# Fitting a helical minibinder to a thioredoxin-like surface

A site built largely from loops poses a mixed chemical problem. Its exposed aromatic rings offer surface to bury, but they lie among charged side chains and backbone groups that give up water when a partner arrives. The target here, a thioredoxin-like fold domain-containing protein from Luteitalea sp., presents such a site to a 93-residue minibinder. All structures and outcomes described are computed predictions, not measurements.

Target sequence: MLLPLTCMAHVIEVFVSDHCFTCPPAYEAVVRFAATRPDIRVIRRDFEQERAAVARYRLFATPAVVIDGRSVLYGVPHPDQLAARCDHAD

Starting binder sequence: GEEEEEEEDEFIIEAFDREFREARGNPHEQHGIMFAFVDSVIFRKSGHRIVRRLMRRNKEFARLFRLVVRDLLRRTKDEGIRKRIERFLALVQ

Folding the sequences together gives this model.
Amino acid sequence: MLLPLTCMAHVIEVFVSDHCFTCPPAYEAVVRFAATRPDIRVIRRDFEQERAAVARYRLFATPAVVIDGRSVLYGVPHPDQLAARCDHAD
Amino acid sequence: GEEEEEEEDEFIIEAFDREFREARGNPHEQHGIMFAFVDSVIFRKSGHRIVRRLMRRNKEFARLFRLVVRDLLRRTKDEGIRKRIERFLALVQ
């Protein structure tokens, strides 16, 4: 794999918080999805500490899954939702 | 303070309303938005006020909110959390 030269990075940021019942399964779902595609970077972000990013993305709740700094999905994402948002980024 | 809290409440209401409306016709997205919202508001001091305002605005919100909270109650085994959810429901009735 020639990742450094031709890496088509999708960046998926998963915003989580401490009192969040669905945050662990949401993060798990994103990690599982990323494992099926070599070009996806997954970043875990703390909703309470990453206030600038939260404000920039205008996030109101967790879990929040931000795809390529553009699309936001709330809750536990289905693989089809993640795929659609990544594929639509063209 | 109280003014900052009101501004954040208004932001949450407006943001939820926009996301929920934009997800119309996509029940999986609407349920995801609702679960995230419920997670956020049941631990928020002003959460019951937010929910009351949304219930007055939107009957579909009220219906889905009750379904999601009922589902959460069925899944939750922690008695402290269960009692908090039940108190929250009493405040928004």

Binder helix 1 lies along the target loop containing R58, L59 and F60. Helix 2 runs from target H78, Q81 and R85, past Y74 on a strand, to the segment from H19 to T22. Helices 4 and 5 both reach target F21. Each design is compared with the parent sequence, the best one up to that point.

## F37D

Binder F37, on helix 2, rests against target F60. Carrying F37D, the binder is predicted to bind much less readily, and no reliable bound arrangement emerges. A carboxylate is costly to strip of water and is probably a poor neighbor for this nonpolar ring. The edit is discarded.

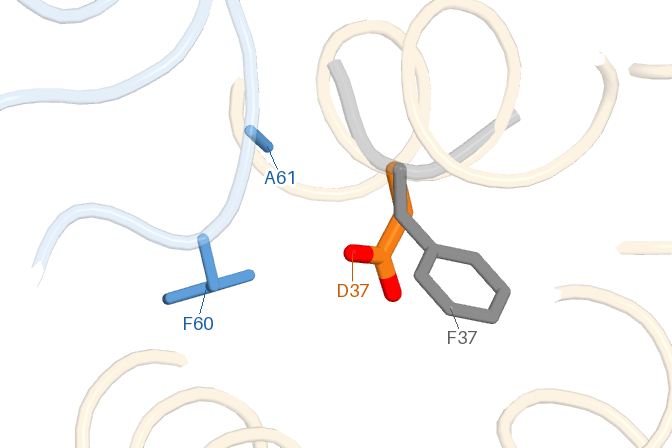
F37D is shown near target F60 and A61, with the old side chain gray, the new one orange and target residues blue. These views use one predicted model apiece and draw its polar contacts as dashes; some don't hold up in repeat predictions, and the text doesn't count them.

## H28N

Binder H28, on helix 2, contacts target H78 and Q81 and hydrogen-bonds to the latter. Adding H28N should make binding little different. Asparagine only grazes Q81, which suggests that the histidine's hydrogen bond contributes little overall. The parent keeps H28.

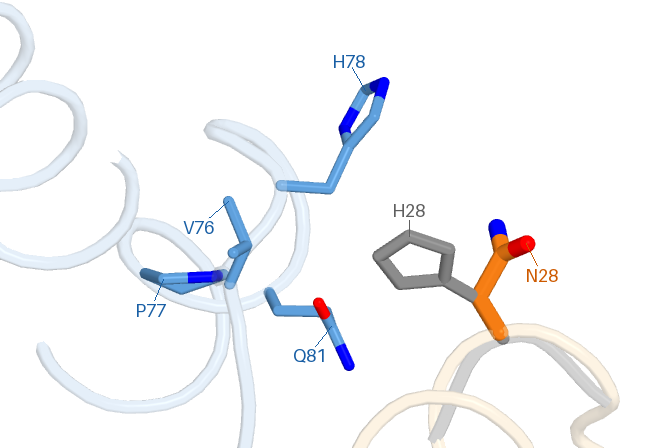
H28N is shown with target H78 and Q81.

## A15I and D39Y

Binder A15, on helix 1, touches target F60. Binder D39, on helix 2, sits against target C20 and F21, hydrogen-bonding to the backbone of F21 and T22 and to the T22 side chain. The double variant is predicted to perform far worse than the parent, and it has no dependable placement on the target. Either larger residue could crowd the interface, and tyrosine cannot reproduce the geometry of a compact carboxylate. Neither edit is kept.

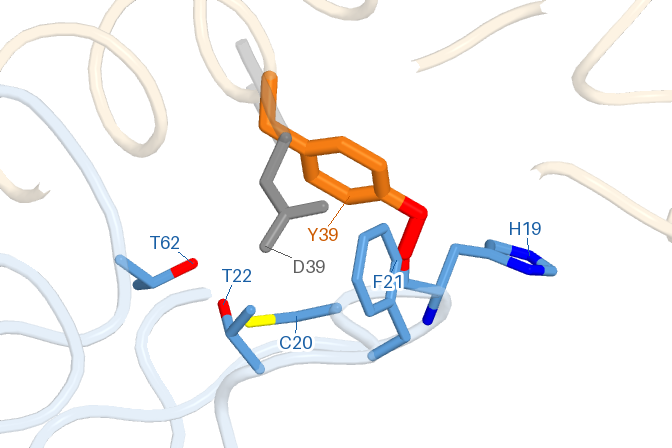
D39Y is shown with target C20, F21 and T22.

## F37M and L72F

Binder F37 meets target F60, while L72, on helix 4, meets target F21. With both edits, the binder is expected to bind much less readily. F72 still reaches F21, but M37 makes no lasting contact. Elsewhere, binder F11 loses target L59 and binder H28 loses Q81. A flexible methionine may support the interface less well than a ring, though this design alone cannot separate the edits. Both are dropped.

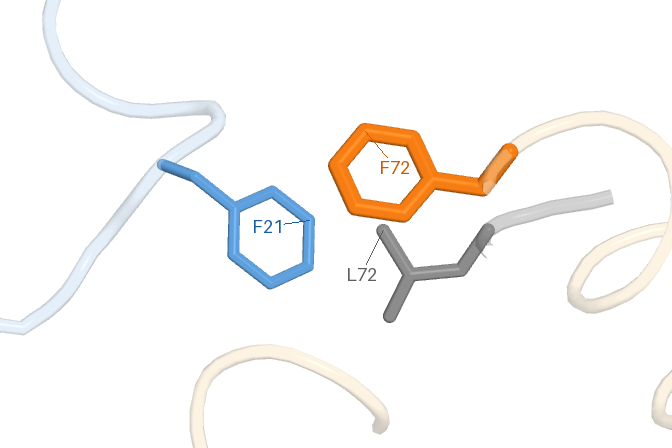
L72F is shown with target F21.

## H28R

This edit again replaces the binder histidine that touches target H78 and hydrogen-bonds to Q81. Adding H28R should make binding tighter. Arginine lies against both residues without that hydrogen bond. Its reach and positive charge may suit an edge of the site that includes the acidic target D80, although no salt bridge is seen. H28R enters the parent sequence.

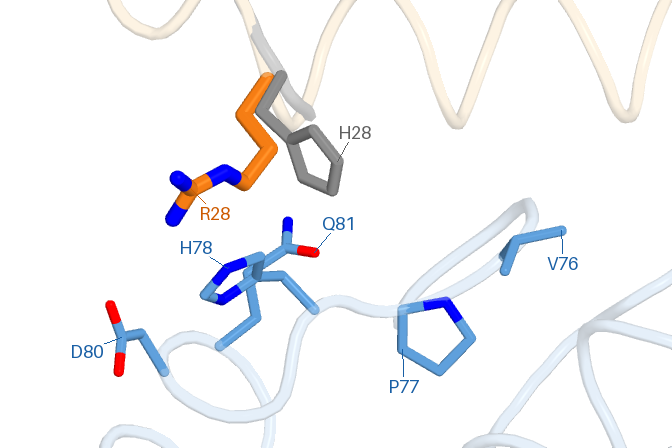
H28R is shown with target H78, D80 and Q81.

## R28S and I33V

On helix 2, binder R28 contacts target H78 and Q81, and I33 contacts target Y74. This variant is modelled as far worse than the parent. Serine merely brushes its two partners, while valine stays against Y74. Both side chains are shorter, and valine favors a helix less, so the loss could arise at either position. The parent is unchanged.

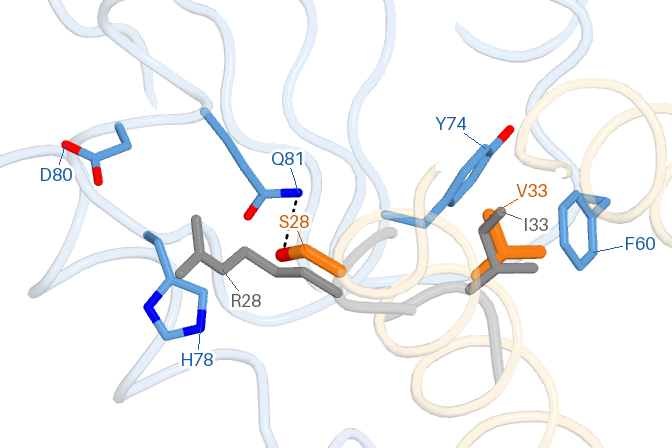
R28S and I33V are shown with target Y74, H78 and Q81.

## D39N and L72F

Binder D39 hydrogen-bonds to target F21 and T22, and binder L72 also touches F21. With these edits, the binder is predicted to bind less readily. N39 keeps contact with C20 and the bond to the F21 backbone but loses the bonds to T22. F72 no longer holds its contact, while binder E29 gains one with target L73.

Target T22 begins a helix, where exposed backbone NH groups typically welcome a negative charge. A neutral amide probably serves less well there, though L72F may share the responsibility. Neither edit is retained.

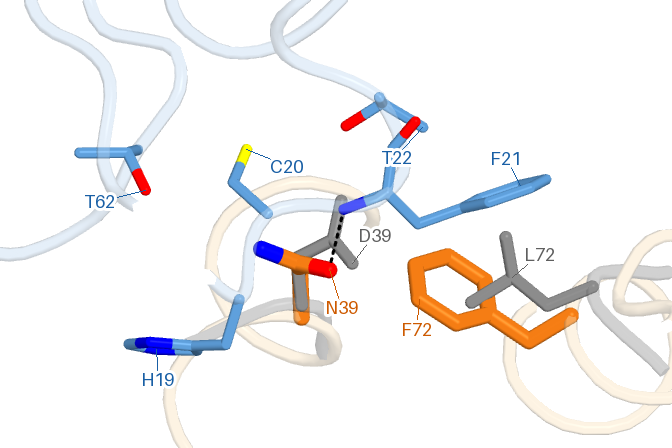
D39N and L72F are shown with target C20, F21 and T22.

## F37H and D39G

Both edits fall on helix 2, where F37 meets target F60 and D39 meets the segment from C20 to T22. Together they should make binding much weaker. H37 still touches F60, but G39 offers no persistent contact, and a new one between binder F35 and target T22 does not make up the difference. Glycine removes the carboxylate and tends to loosen a helix, while the more polar ring at 37 may add a cost. Both are set aside.

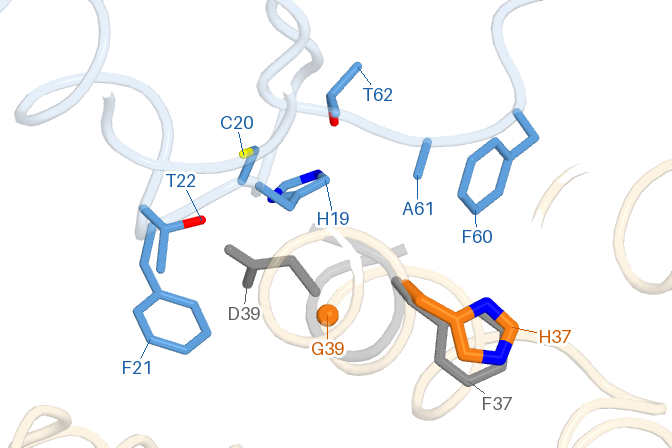
F37H and D39G are shown with target F21, T22 and F60.

## E29A and F43E

On helix 2, binder E29 forms a salt bridge with target R85, and F43 leans on target H19. This variant is expected to perform worse than the parent. A29 only skims Q81, E43 remains against H19, and binder I42 gains contact with target F21. The lost ion pair, the lost aromatic surface or both could be responsible. The parent stays as it is.

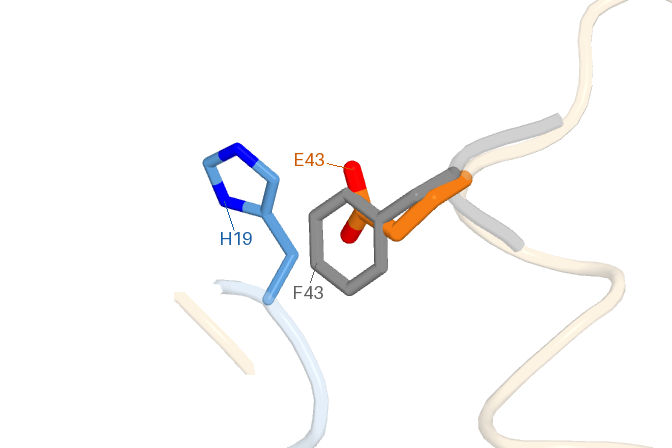
F43E is shown with target H19.

## L72F

Here the binder leucine beside target F21 is edited alone. The binder is predicted to bind about as before. Phenylalanine also rests on F21, so either hydrophobic shape seems acceptable. This points to F37M and D39N as the likelier causes of the earlier paired losses, although the F37M design had a different parent. L72 stays.

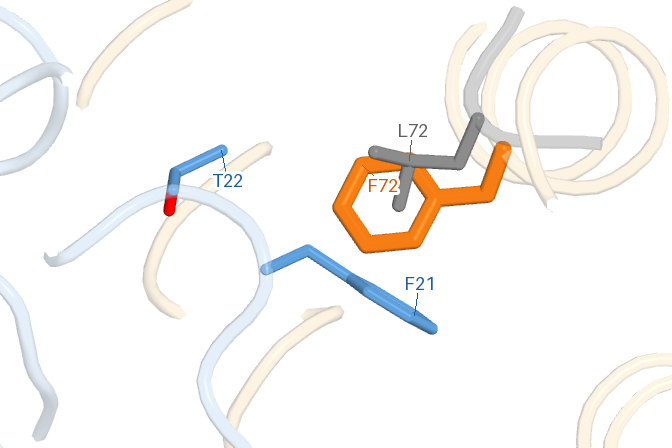
L72F is shown with target F21 and T22.

## F11Q

Binder F11, on helix 1, spans target R58, L59 and F60. Adding F11Q should make binding weaker. Glutamine establishes no stable contact, presumably because a flexible polar side chain cannot replace the broad face that the ring lays across this loop. F11 is retained.

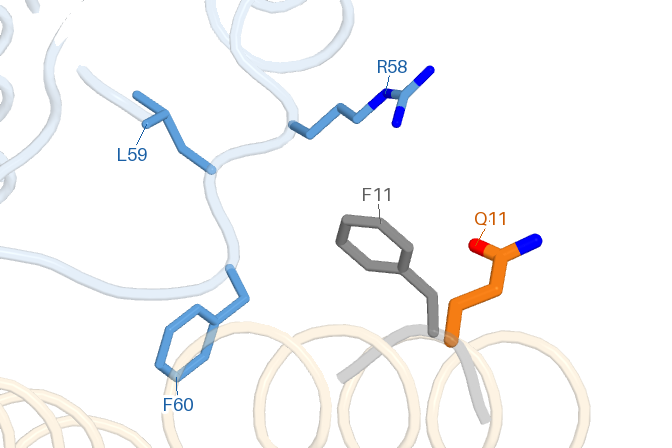
F11Q is shown with target R58, L59 and F60.

## I12W and D39M

Binder I12, on helix 1, just reaches target F60, while D39 hydrogen-bonds to F21 and T22. The variant is predicted to perform far worse than the parent. W12 lies against F60 and hydrogen-bonds to its backbone, but M39 keeps only a nonpolar contact with F21.

The interface also shifts. Binder A15, I33 and F35 gain target R58, F60 and T22, respectively, while binder F11 loses L59 and F60, and binder S40 loses its bond to the target T62 backbone. The missing carboxylate is a plausible cause, as is displacement of F11 by tryptophan. Both edits are discarded.

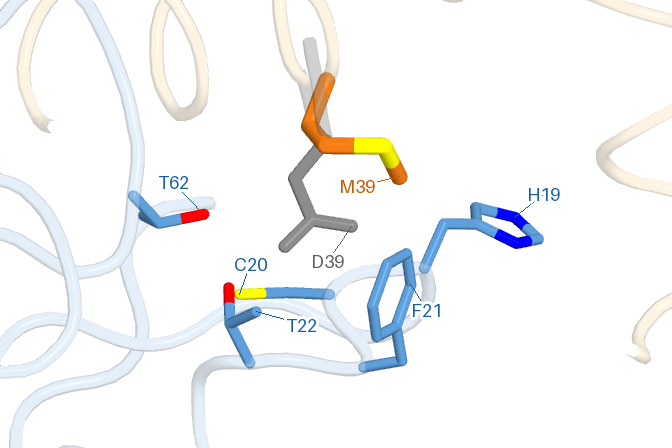
D39M is shown with target C20, F21 and T22.

## D39N and F43G

Binder D39 and F43, a helical turn apart, together cover target H19 through T22. With both replaced, the binder is expected to bind much less readily. N39 again loses the bonds to T22, G43 leaves H19, and binder E29 picks up target L73. The drop exceeds that of D39N with L72F, suggesting that glycine at 43 carries its own cost in lost surface or helix stability. Neither is kept.

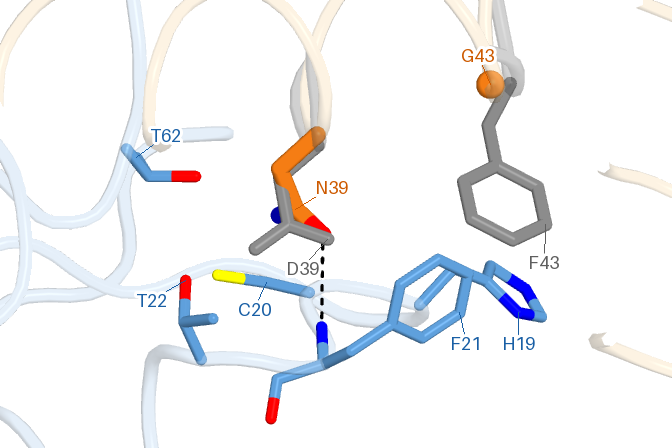
D39N and F43G are shown with target H19, F21 and T22.

## R28E

This edit reverses the charge of the binder residue beside target H78 and Q81. It should make binding weaker. Glutamate makes only glancing contact with either. Its shorter reach and possible repulsion from target D80 fit the earlier pattern, in which neutral histidine and asparagine are alike and arginine is preferred. R28 remains.

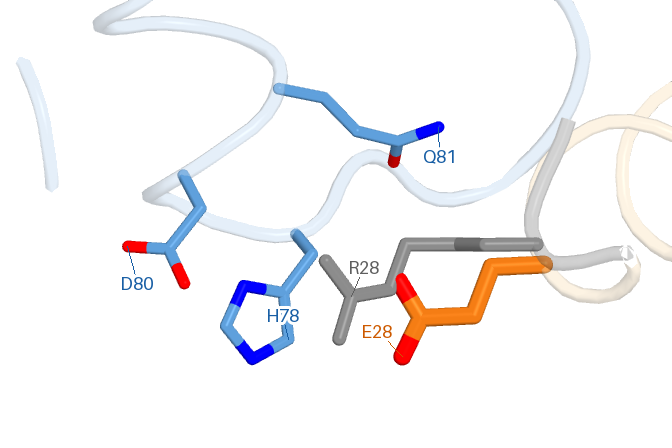
R28E is shown with target H78, D80 and Q81.

## F16M and F43W

Binder F16, on helix 1, touches target F60, and F43 touches target H19. This variant is predicted to perform better than the parent. M16 maintains the F60 contact, while W43 lies against H19 and hydrogen-bonds to its backbone. Around F60, binder I12 gains contact and F37 loses it.

Tryptophan supplies an NH donor that phenylalanine lacks, and methionine may let its neighbors settle differently, but neither edit is tested alone. F37 may also matter for more than its direct contact, perhaps supporting the binder's fold. Both edits enter the parent sequence.

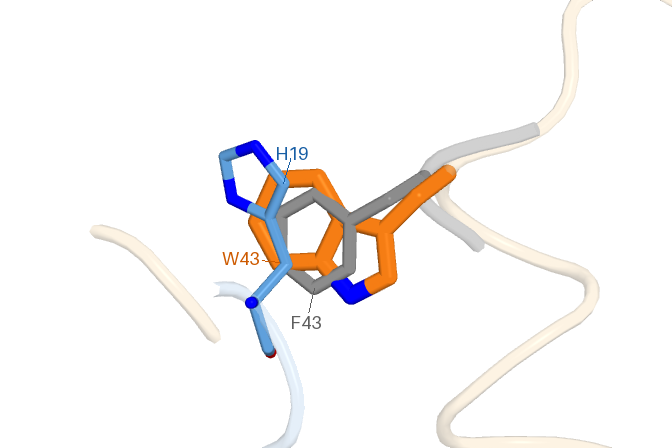
F43W is shown with target H19.

## D39N and Q93N

Binder D39 holds its hydrogen bonds to target F21 and T22, while Q93, at the binder's C-terminus, has no regular partner. With these edits, the binder is predicted to bind less readily. N93 remains unengaged, and N39 retains only contact with C20.

Binder W43 also loses its bond to H19, and F11 loses L59. Binder F37 regains F60, and binder R18 moves away from the like-charged target R58. Since position 93 is off the interface, D39N is the likely cause. Both edits are dropped.

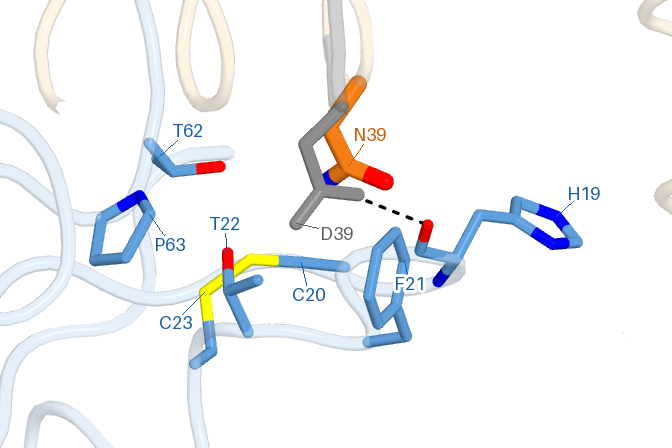
D39N is shown with target H19, C20, F21 and T22.

## I33M and L72M

Binder I33 contacts target Y74, and L72 contacts target F21. Adding both methionines should leave binding about the same. They preserve these contacts, and M33 also reaches F60. Binder F37 regains F60, whereas I12 loses it and binder E19 loses Y74. Gains and losses may simply balance, and the parent is kept.

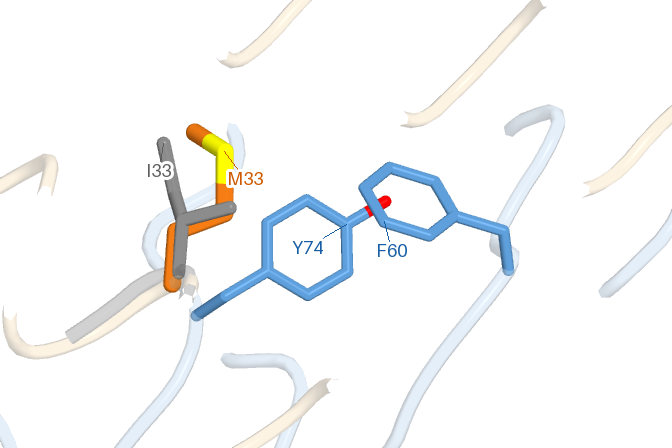
I33M is shown with target F60 and Y74.

## The resulting complex

The best design carries F16M, H28R and F43W. It is predicted to bind far better than the starting sequence, with a confidently modelled interface.

Final binder sequence: GEEEEEEEDEFIIEAMDREFREARGNPREQHGIMFAFVDSVIWRKSGHRIVRRLMRRNKEFARLFRLVVRDLLRRTKDEGIRKRIERFLALVQ

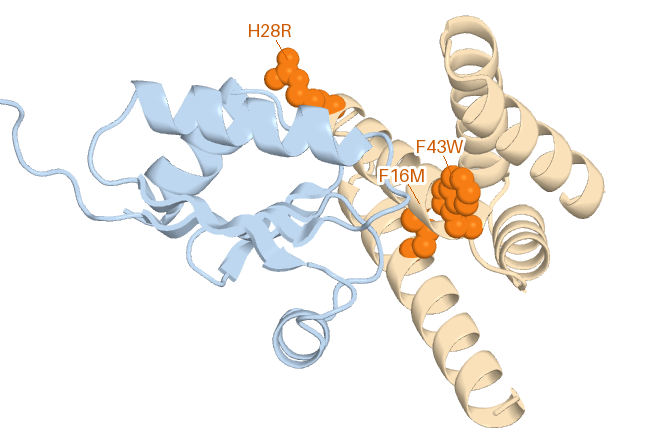
The whole final complex is shown with the target pale blue, the binder pale orange and side chains that differ from the start as orange spheres.

## What this target wants from a binder

The predictions favor aspartate at binder position 39, hydrogen-bonded to target F21 and T22. Every design that replaces it fares worse, even with asparagine, although each includes a second edit. Beside it, they favor an aromatic residue at 43 against target H19, with tryptophan best when paired with M16.

Around target F60, they favor nonpolar side chains, with phenylalanine at binder 11 and 37, though the latter need not touch the target directly. At binder 28, they favor long, positively charged arginine beside target H78 and Q81. The salt bridge from binder E29 to target R85 seems worth keeping, but it is not tested alone. Binder 33 and 72 appear more tolerant, accepting methionine together against target Y74 and F21, and phenylalanine also serves at 72.

The predictions disfavor acidic residues at binder 28 and 37, glutamine at 11, and designs that put glycine at 39 or 43. They give no support to adding hydrophobic contact at the expense of the hydrogen bonds made by D39.